# Fitting an antibody Fv to an ArsR-type protein

A surface that places charged side chains beside hydrophobic ones poses a chemical problem: a binder must cover the nonpolar groups without leaving buried charges deprived of both water and partners. This site on an HTH arsR-type domain-containing protein from Pseudomonadota is such a surface, and the binder is an antibody Fv.

Target sequence: MVKKKAAAGKACSMLKTLANEDRLMILCQLVEGEKNVSELEQLLGIRQPTLSQQLSVLREEELVSTKRVGKYIYYKLASREVVQIIGTLFALYCQDENALIVQQKNSSSAGLADTDSNQPDLEKQD

Starting design: VH: QVQLVQSGAEVKKPGASVKVSCKAFGYTSSVDSVHWVRQAPGQGLEWVGWIHLEDGETNYAQKFQGRVTMTRDTSISTAYMELSRLRSDDTAVYYCARSVGRSAVLKIWGQGTMVTVSS VL: DIQMTQSPSSVSASVGDRVTIACRASESIDFRLNWYQQRPGKAPQLLIYASVILKSGVPSRFSGSGSGTDFTLTINSLQPEDFATYYCQQSWSPPFTFGGGTKLEIK

Predicted structure:
Amino acid sequence: MVKKKAAAGKACSMLKTLANEDRLMILCQLVEGEKNVSELEQLLGIRQPTLSQQLSVLREEELVSTKRVGKYIYYKLASREVVQIIGTLFALYCQDENALIVQQKNSSSAGLADTDSNQPDLEKQD
Amino acid sequence: QVQLVQSGAEVKKPGASVKVSCKAFGYTSSVDSVHWVRQAPGQGLEWVGWIHLEDGETNYAQKFQGRVTMTRDTSISTAYMELSRLRSDDTAVYYCARSVGRSAVLKIWGQGTMVTVSS
Amino acid sequence: DIQMTQSPSSVSASVGDRVTIACRASESIDFRLNWYQQRPGKAPQLLIYASVILKSGVPSRFSGSGSGTDFTLTINSLQPEDFATYYCQQSWSPPFTFGGGTKLEIK
């Protein structure tokens, strides 16, 4: 039956779209909630025009959708499958010591990057 | 990493107002939101409202509309919640919590501020 | 407002057990469901967001599933440190309501 071939084609197309570091980081941000381009640029440090190009790829592949809020265009996730794939990737790669996707902005965004050793009562977070 | 530190416990009489502060230490982002969640003794969690730090936009649960005001002072990385016309059933621990952007995924929580309202 | 119904309200279980906690939304919230753990006297802590994604540092014995209106939190091989109250919360639209909580007691 051709149903398994069609499913494999759909899965393969999805995986090809996800095979890009910038697109993965964008999707990780959108899992938590919708964001406009300025917010994504600030959070991820991806320069224009690259950020807009990657968002266009994600939108064309229907992994994200847009809505207008005032003068801004907001991007949101449009694929349940991507949420589960991102969850699996986090489980495999982004535990405490390997949370690089979430932590990419440490060196570029703040002079007071996390100060894990400050207080005896502090929870260590990454 | 961000740490949220809240102002100390408050004891108030019915009819008074309380203002709780929530200061962020460490990395901060202007696109984040601060949420306020309260918990009466022995009870569950109740969402009070949120403020988006960049533009100051707020949204409050209907139960608190007209009695709560949320503000922020970005120059000192501090958000505030003021609750007026207090009554005894406002007795609760008030938490601030931070989310990325306009999401409600509450990733980082303050230690909580006990507000006791007694006649 | 979206009501979140959480069950059971309490459960007692032994170390090593598998425990499942249910959360139901009064309307579809897609995958925008989060789980929090609150130990006695402490602030809540995020365990799971987007129904299935473990926050960094959360042990793999925790898992989430579901979409739409019906969601579950599963704890495999329960440990003594899992004694806590667990809350679901929808992050779909304000007001961002919580479930009533499930108190997990370990024998």

All structures and binding effects here are computed rather than measured. Numbering is sequential along each chain.

At the start, VH faces the polar stretch around target E32, E39 and Q42, while VL lies against target V31, V83 and F90. Each round makes substitutions in the running best and is compared with it.

## Round 1: VH K to W at position 107; VL R to K at position 32

This pair is predicted to be severely damaging. In the starting design, VH K107 forms a salt bridge with target E32, and VL R32 hydrogen-bonds to the backbone of target V31. The variant cannot be placed reliably, so its contacts are unknown. Tryptophan removes a charge and lysine lacks arginine's broad hydrogen-bonding group, so either could be responsible. The starting design remains the running best.

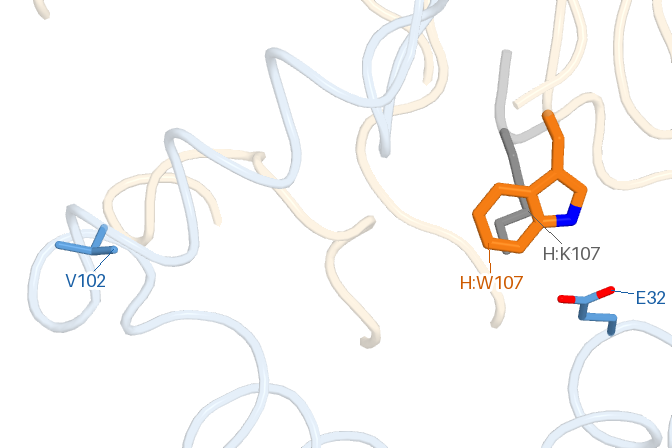
VH K to W at position 107 is shown with target E32 and V102, with the old side chain gray, the new one orange and target residues blue. These views use one predicted model apiece and draw its polar contacts as dashes; a bond that most other predictions lack is treated as absent in the text.

## Round 2: VH S to P at position 30 and V to T at position 100

These substitutions are predicted to be advantageous, and both are carried forward. VH P30 gives up serine's hydrogen bond to target Q42. VH V100 rests against target L43, whereas the similarly sized threonine offers a hydroxyl that bonds to target E32. The pose also shifts, relieving a close approach between the negative charges of VH E54 and target E39. The new bond and the reduced repulsion may both contribute.

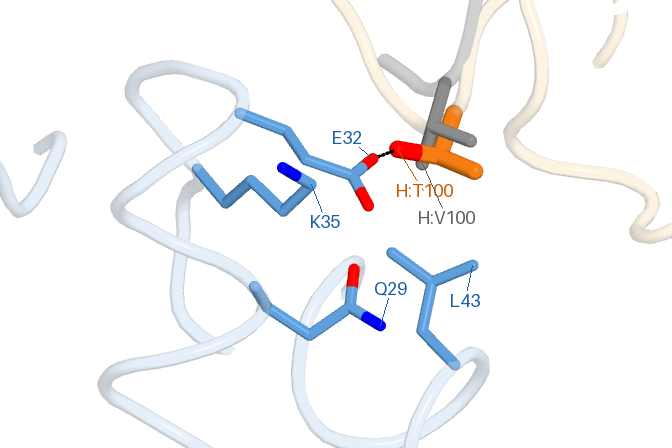
VH V to T at position 100 appears with target Q29, E32, K35 and L43.

## Round 3: VH G to V at position 101 and S to K at position 103

The combination is predicted to be strongly damaging and is dropped. VH G101 lightly brushes target K35, E39 and L43, and VH S103 skims target E32, G33 and K35. No dependable pose emerges for the variant. Larger side chains may crowd this part of CDR-H3, and the new lysine may repel target K35.

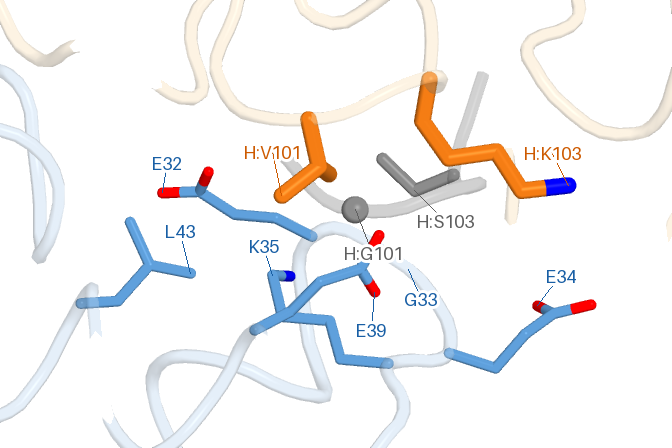
VH G to V at position 101 and S to K at position 103 appear with target E32, G33, K35 and E39.

## Round 4: VH S to T at position 103; VL V to I at position 52 and S to A at position 91

Together these are predicted to be advantageous, giving a new running best. With its extra methyl group, VH T103 turns a glancing contact into packing against target E32 and G33. VL I52 keeps valine's contact with target Q84 and also reaches V83. VL position 91 makes no consistent contact in either form.

As the pose adjusts, VH T100 loses its hydrogen bond to target E32, and VH K107 loses packing there while keeping its salt bridge. Better filling of small gaps plausibly outweighs these losses, though no substitution is tested alone.

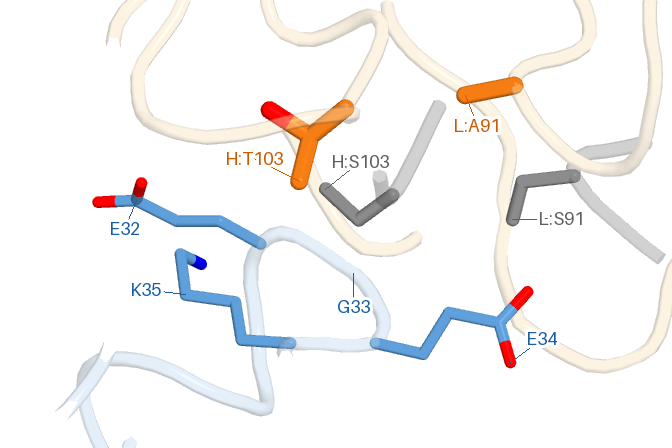
VH S to T at position 103 and VL S to A at position 91 appear with target E32, G33, E34 and K35.

## Round 5: VH G to A at position 101 and K to R at position 107

This pair is predicted to be tolerated, with essentially no change, and is not adopted. VH R107 preserves the salt bridge to target E32, and VH A101 sits more snugly than glycine against target K35 and E39. At target Q42, packing by VH P30 appears while a hydrogen bond from VH E54 disappears. The gains and losses may cancel.

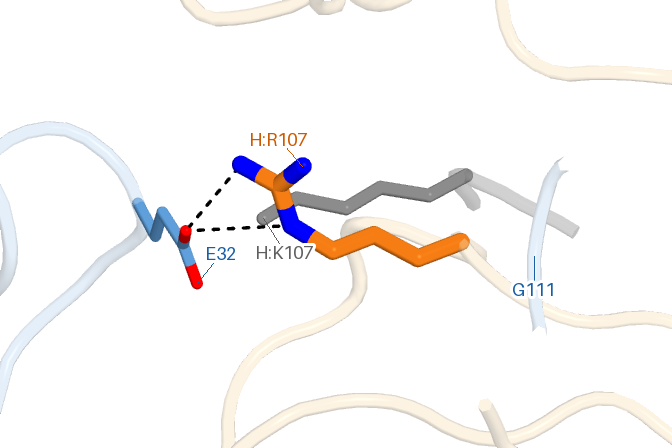
VH K to R at position 107 is drawn with target E32 and G111.

## Round 6: VH R to I at position 102; VL R to M at position 32

Replacing these arginines is predicted to be severely damaging, so both stay. VH R102 forms a salt bridge with target E39 and a hydrogen bond with Y74, whereas isoleucine only leans on target E34 and Y74. VL R32 bonds to the backbone of target L30 and V31, which methionine's side chain cannot do. Either polar loss could explain the decline, despite a restored bond from VH T100 to target E32.

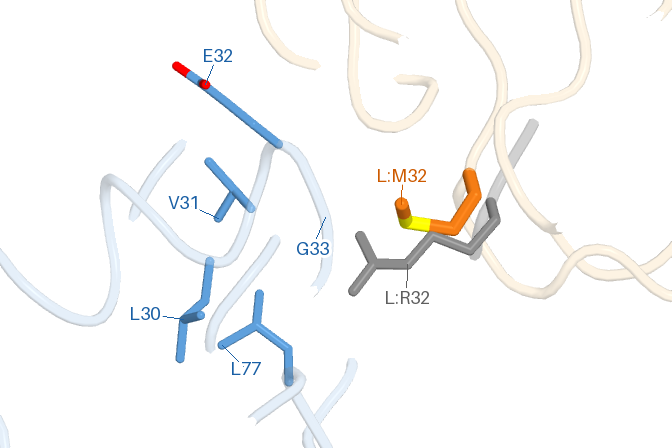
VL R to M at position 32 is drawn with target L30, V31, E32 and G33.

## Round 7: VH H to R at position 52 and R to I at position 102; VL Y to W at position 49

The set is predicted to be strongly damaging and is discarded. VH R52 takes over the bonds to target E39 and Y74 that VH position 102 surrenders. VL W49 retains tyrosine's packing against target V31 and E32 and adds F90. These contacts do not explain the result. VH I102, shared with round 6, is a suspect but is never isolated.

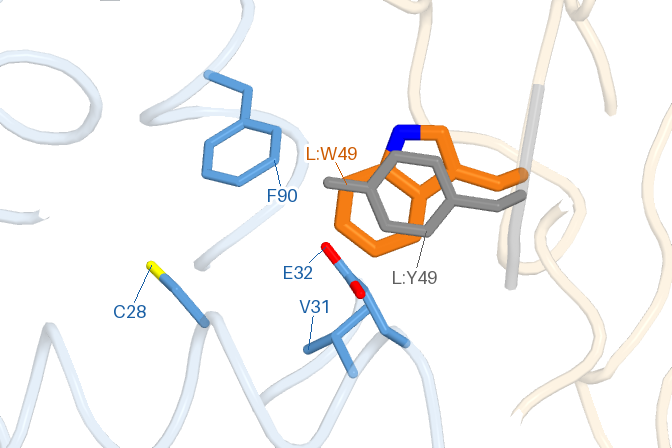
VL Y to W at position 49 is shown with target C28, V31, E32 and F90.

## Round 8: VH E to T at position 54; VL A to L at position 50

A severely damaging effect is predicted, and neither substitution is kept. In the running best, VH E54 hydrogen-bonds to target Q42, and VL A50 just grazes target V31 and V83. The variant has no trustworthy pose. Because round 5 loses the same hydrogen bond without net harm, crowding by leucine seems the likelier cause.

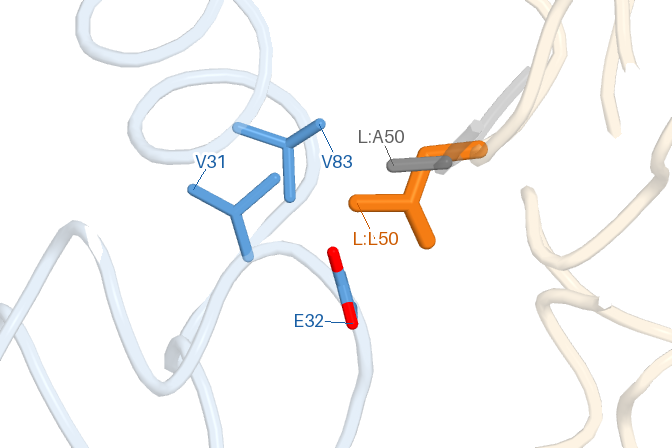
VL A to L at position 50 is shown with target V31, E32 and V83.

## Round 9: VH Y to S at position 27 and T to E at position 103

These substitutions are predicted to be damaging and are set aside. VH position 27 has no lasting contact before or after. VH E103 retains threonine's packing and gains a salt bridge to target K35 and a bond to the backbone of G33, but it brings negative charge close to target E32. Repulsion and the cost of stripping water from a carboxylate may exceed the gains.

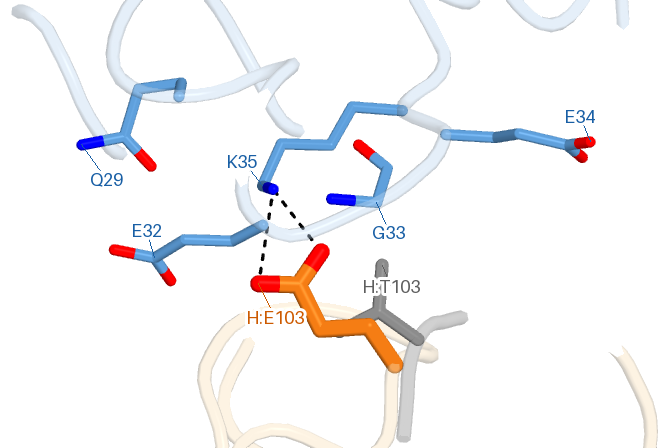
VH T to E at position 103 appears with target E32, G33 and K35.

## Round 10: VH T to K at position 103; VL I to H at position 52

The pair is predicted to be highly damaging, leaving the running best unchanged. VH T103 fits against target E32 and G33, and VL I52 against target V83 and Q84; their replacements yield no reliable complex. Lysine at VH position 103 also features in round 3, suggesting a poor fit, although the polar histidine may be ill suited to target V83 as well.

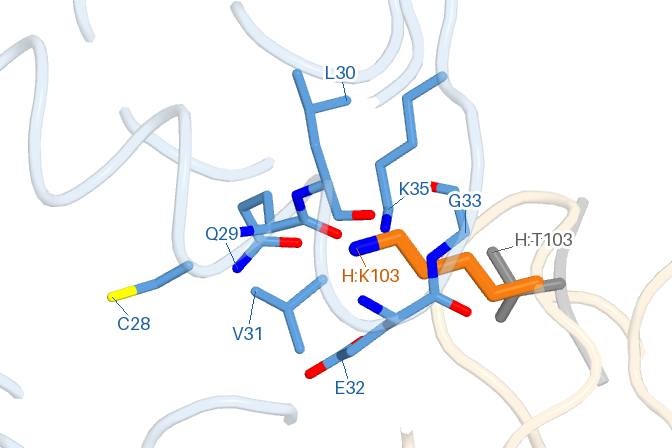
VH T to K at position 103 is overlaid on the earlier design's pose, with target V31, E32, G33 and K35.

## Round 11: VH P to G at position 30, T to S at position 100 and G to S at position 101

This combination is predicted to be tolerated, but offers no clear gain and is not retained. VH G30 loses proline's faint contact with target Q42. VH S100 stays against target L43 and trades packing on K35 for a hydrogen bond to E32. VH S101 meets target K35 and bonds to E39. Added hydrogen bonds need not help, perhaps because they merely replace bonds to water.

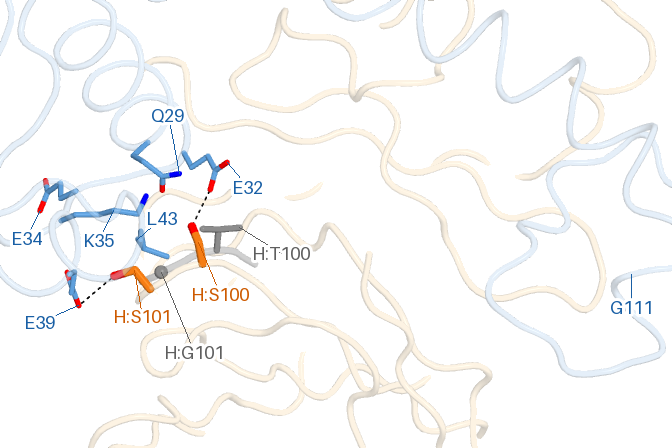
VH T to S at position 100 and G to S at position 101 appear with target E32, K35, E39 and L43.

## Round 12: VH K to S at position 107; VL R to K at position 32 and I to V at position 53

Shortening these side chains is predicted to be damaging, so the running best stands. VH S107 loses the salt bridge to target E32. VL K32 remains positive but lacks arginine's bonds to the target backbone. VL V53 still contacts target G87 and F90 but no longer V31 or V83. Each loss could contribute.

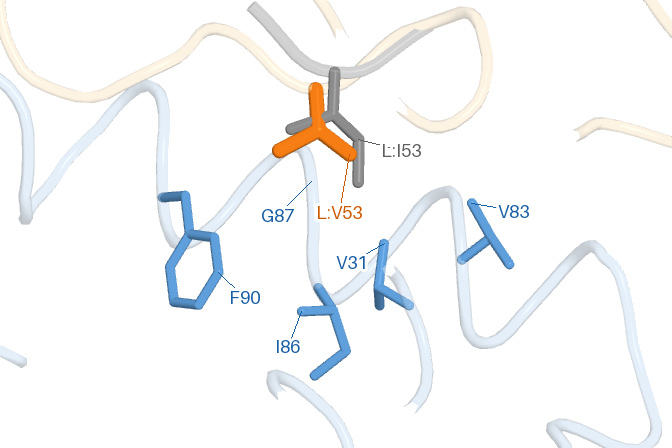
VL I to V at position 53 is drawn with target V31, V83, G87 and F90.

## Round 13: VH T to M at position 28; VL R to T at position 32

This variant is predicted to be damaging and is not pursued. Neither residue at VH position 28 engages the target steadily. VL T32 loses arginine's bonds to the backbone of target L30 and V31 and its packing against G33. In the shifted pose, VL Y49 also loses contact with target V31, and VH E54 its bond to target Q42. Removing the arginine is the more plausible cause.

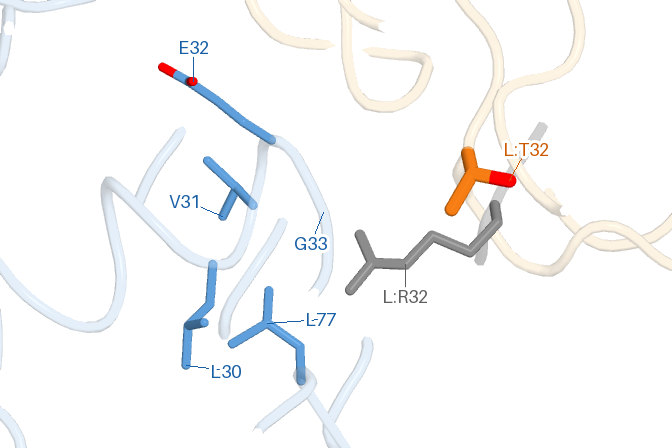
VL R to T at position 32 is drawn with target L30, V31 and G33.

## Round 14: VH T to S at position 100; VL D to E at position 30

These substitutions are predicted to be tolerated, leaving modelled binding about level, and neither is kept. VH S100 holds threonine's contact with target L43 but not K35. VL E30 loses aspartate's marginal contact with target R80, and VH E54 again releases target Q42. These interactions appear to contribute little.

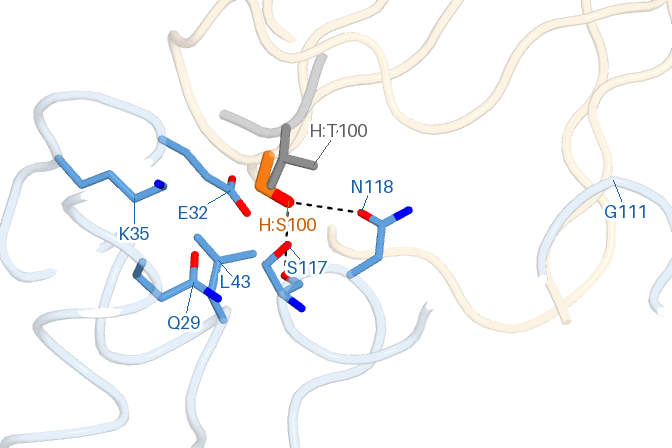
VH T to S at position 100 is shown with target Q29, E32, K35 and L43.

## Round 15: VH T to Y at position 28; VL Y to V at position 49

A damaging effect is predicted, and the running best is unchanged. VH position 28 still makes no stable contact. The framework residue VL Y49 lies against target V31 and E32, whereas valine scarcely reaches V31. Losing the ring's broad surface probably accounts for the decline.

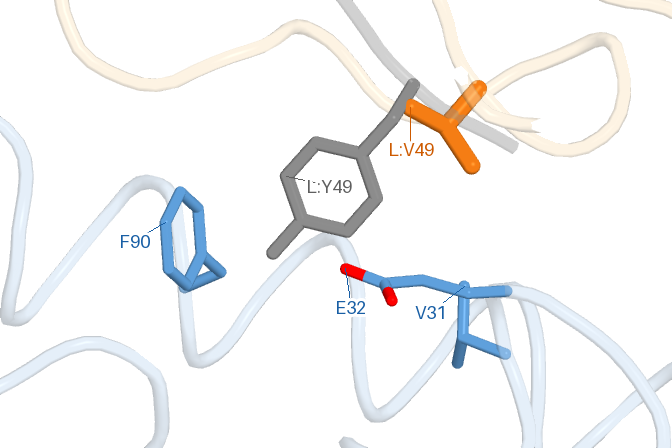
VL Y to V at position 49 is shown with target V31, E32 and F90.

## Round 16: VH H to Y at position 52, G to A at position 101 and R to K at position 102

This set is predicted to be advantageous and becomes the running best. VH Y52 hydrogen-bonds to target E39, which histidine only brushes, and VH A101 settles against target K35 and E39. VH K102 stays positive but gives up arginine's bonds to target E39 and Y74, and VH E54 loses its bond to target Q42. The same alanine brings no net gain alongside its partner in round 5, so the benefit may come from tyrosine, lysine or the combination.

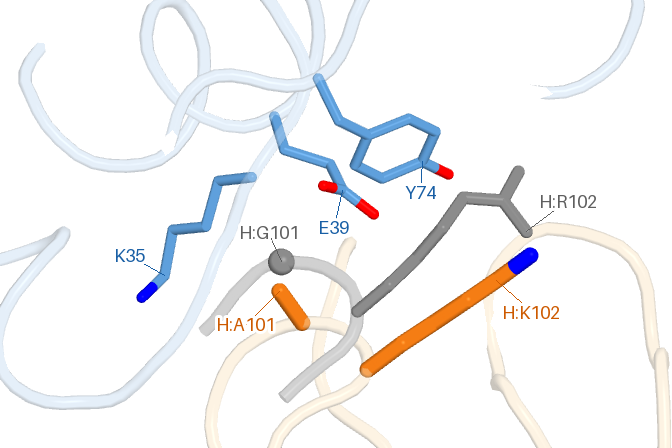
VH R to K at position 102 and G to A at position 101 appear with target K35, E39 and Y74.

## The accumulated substitutions

The best design overall combines rounds 2, 4 and 16: VH P30, Y52, T100, A101, K102 and T103, with VL I52 and A91. Its predicted binding is far better than that of the starting design, and its interface is modelled with confidence.

Final design: VH: QVQLVQSGAEVKKPGASVKVSCKAFGYTSPVDSVHWVRQAPGQGLEWVGWIYLEDGETNYAQKFQGRVTMTRDTSISTAYMELSRLRSDDTAVYYCARSTAKTAVLKIWGQGTMVTVSS VL: DIQMTQSPSSVSASVGDRVTIACRASESIDFRLNWYQQRPGKAPQLLIYASIILKSGVPSRFSGSGSGTDFTLTINSLQPEDFATYYCQQAWSPPFTFGGGTKLEIK

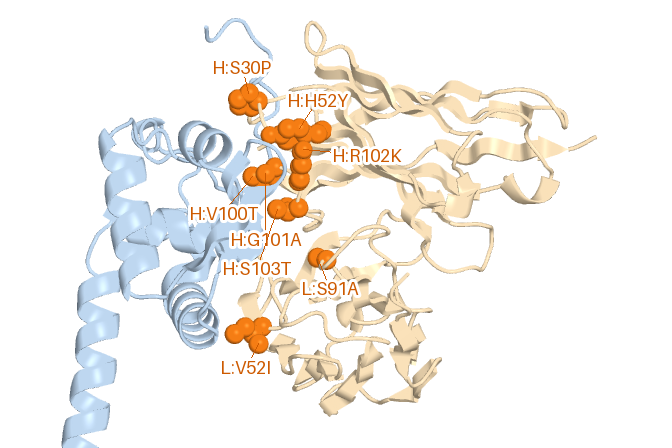
The final complex shows the target in pale blue and the binder in pale orange, with side chains that differ from the start as orange spheres.

## What this target wants from a binder

The predictions favor a firm hold on the target segment from L30 to G33: arginine at VL position 32 for the backbone, tyrosine at VL position 49 over target V31 and E32, and lysine or arginine at VH position 107 to pair with target E32. Next to it, they favor hydrophobic cover from VL F31, I52 and I53 across the patch containing target L77, V83 and F90.

In CDR-H3, compact residues fare best: threonine or serine at VH position 100, glycine, alanine or serine at 101, and threonine at 103. Near target E39, the favored arrangement combines tyrosine at VH position 52 with a positive residue at VH position 102.

Variants fare worse when they replace VL R32, remove the charge at VH position 102 or 107, put a long charged side chain at VH position 103, or introduce branched bulk at VH position 101 or VL position 50. Because the substitutions come in groups, each of these preferences remains an inference.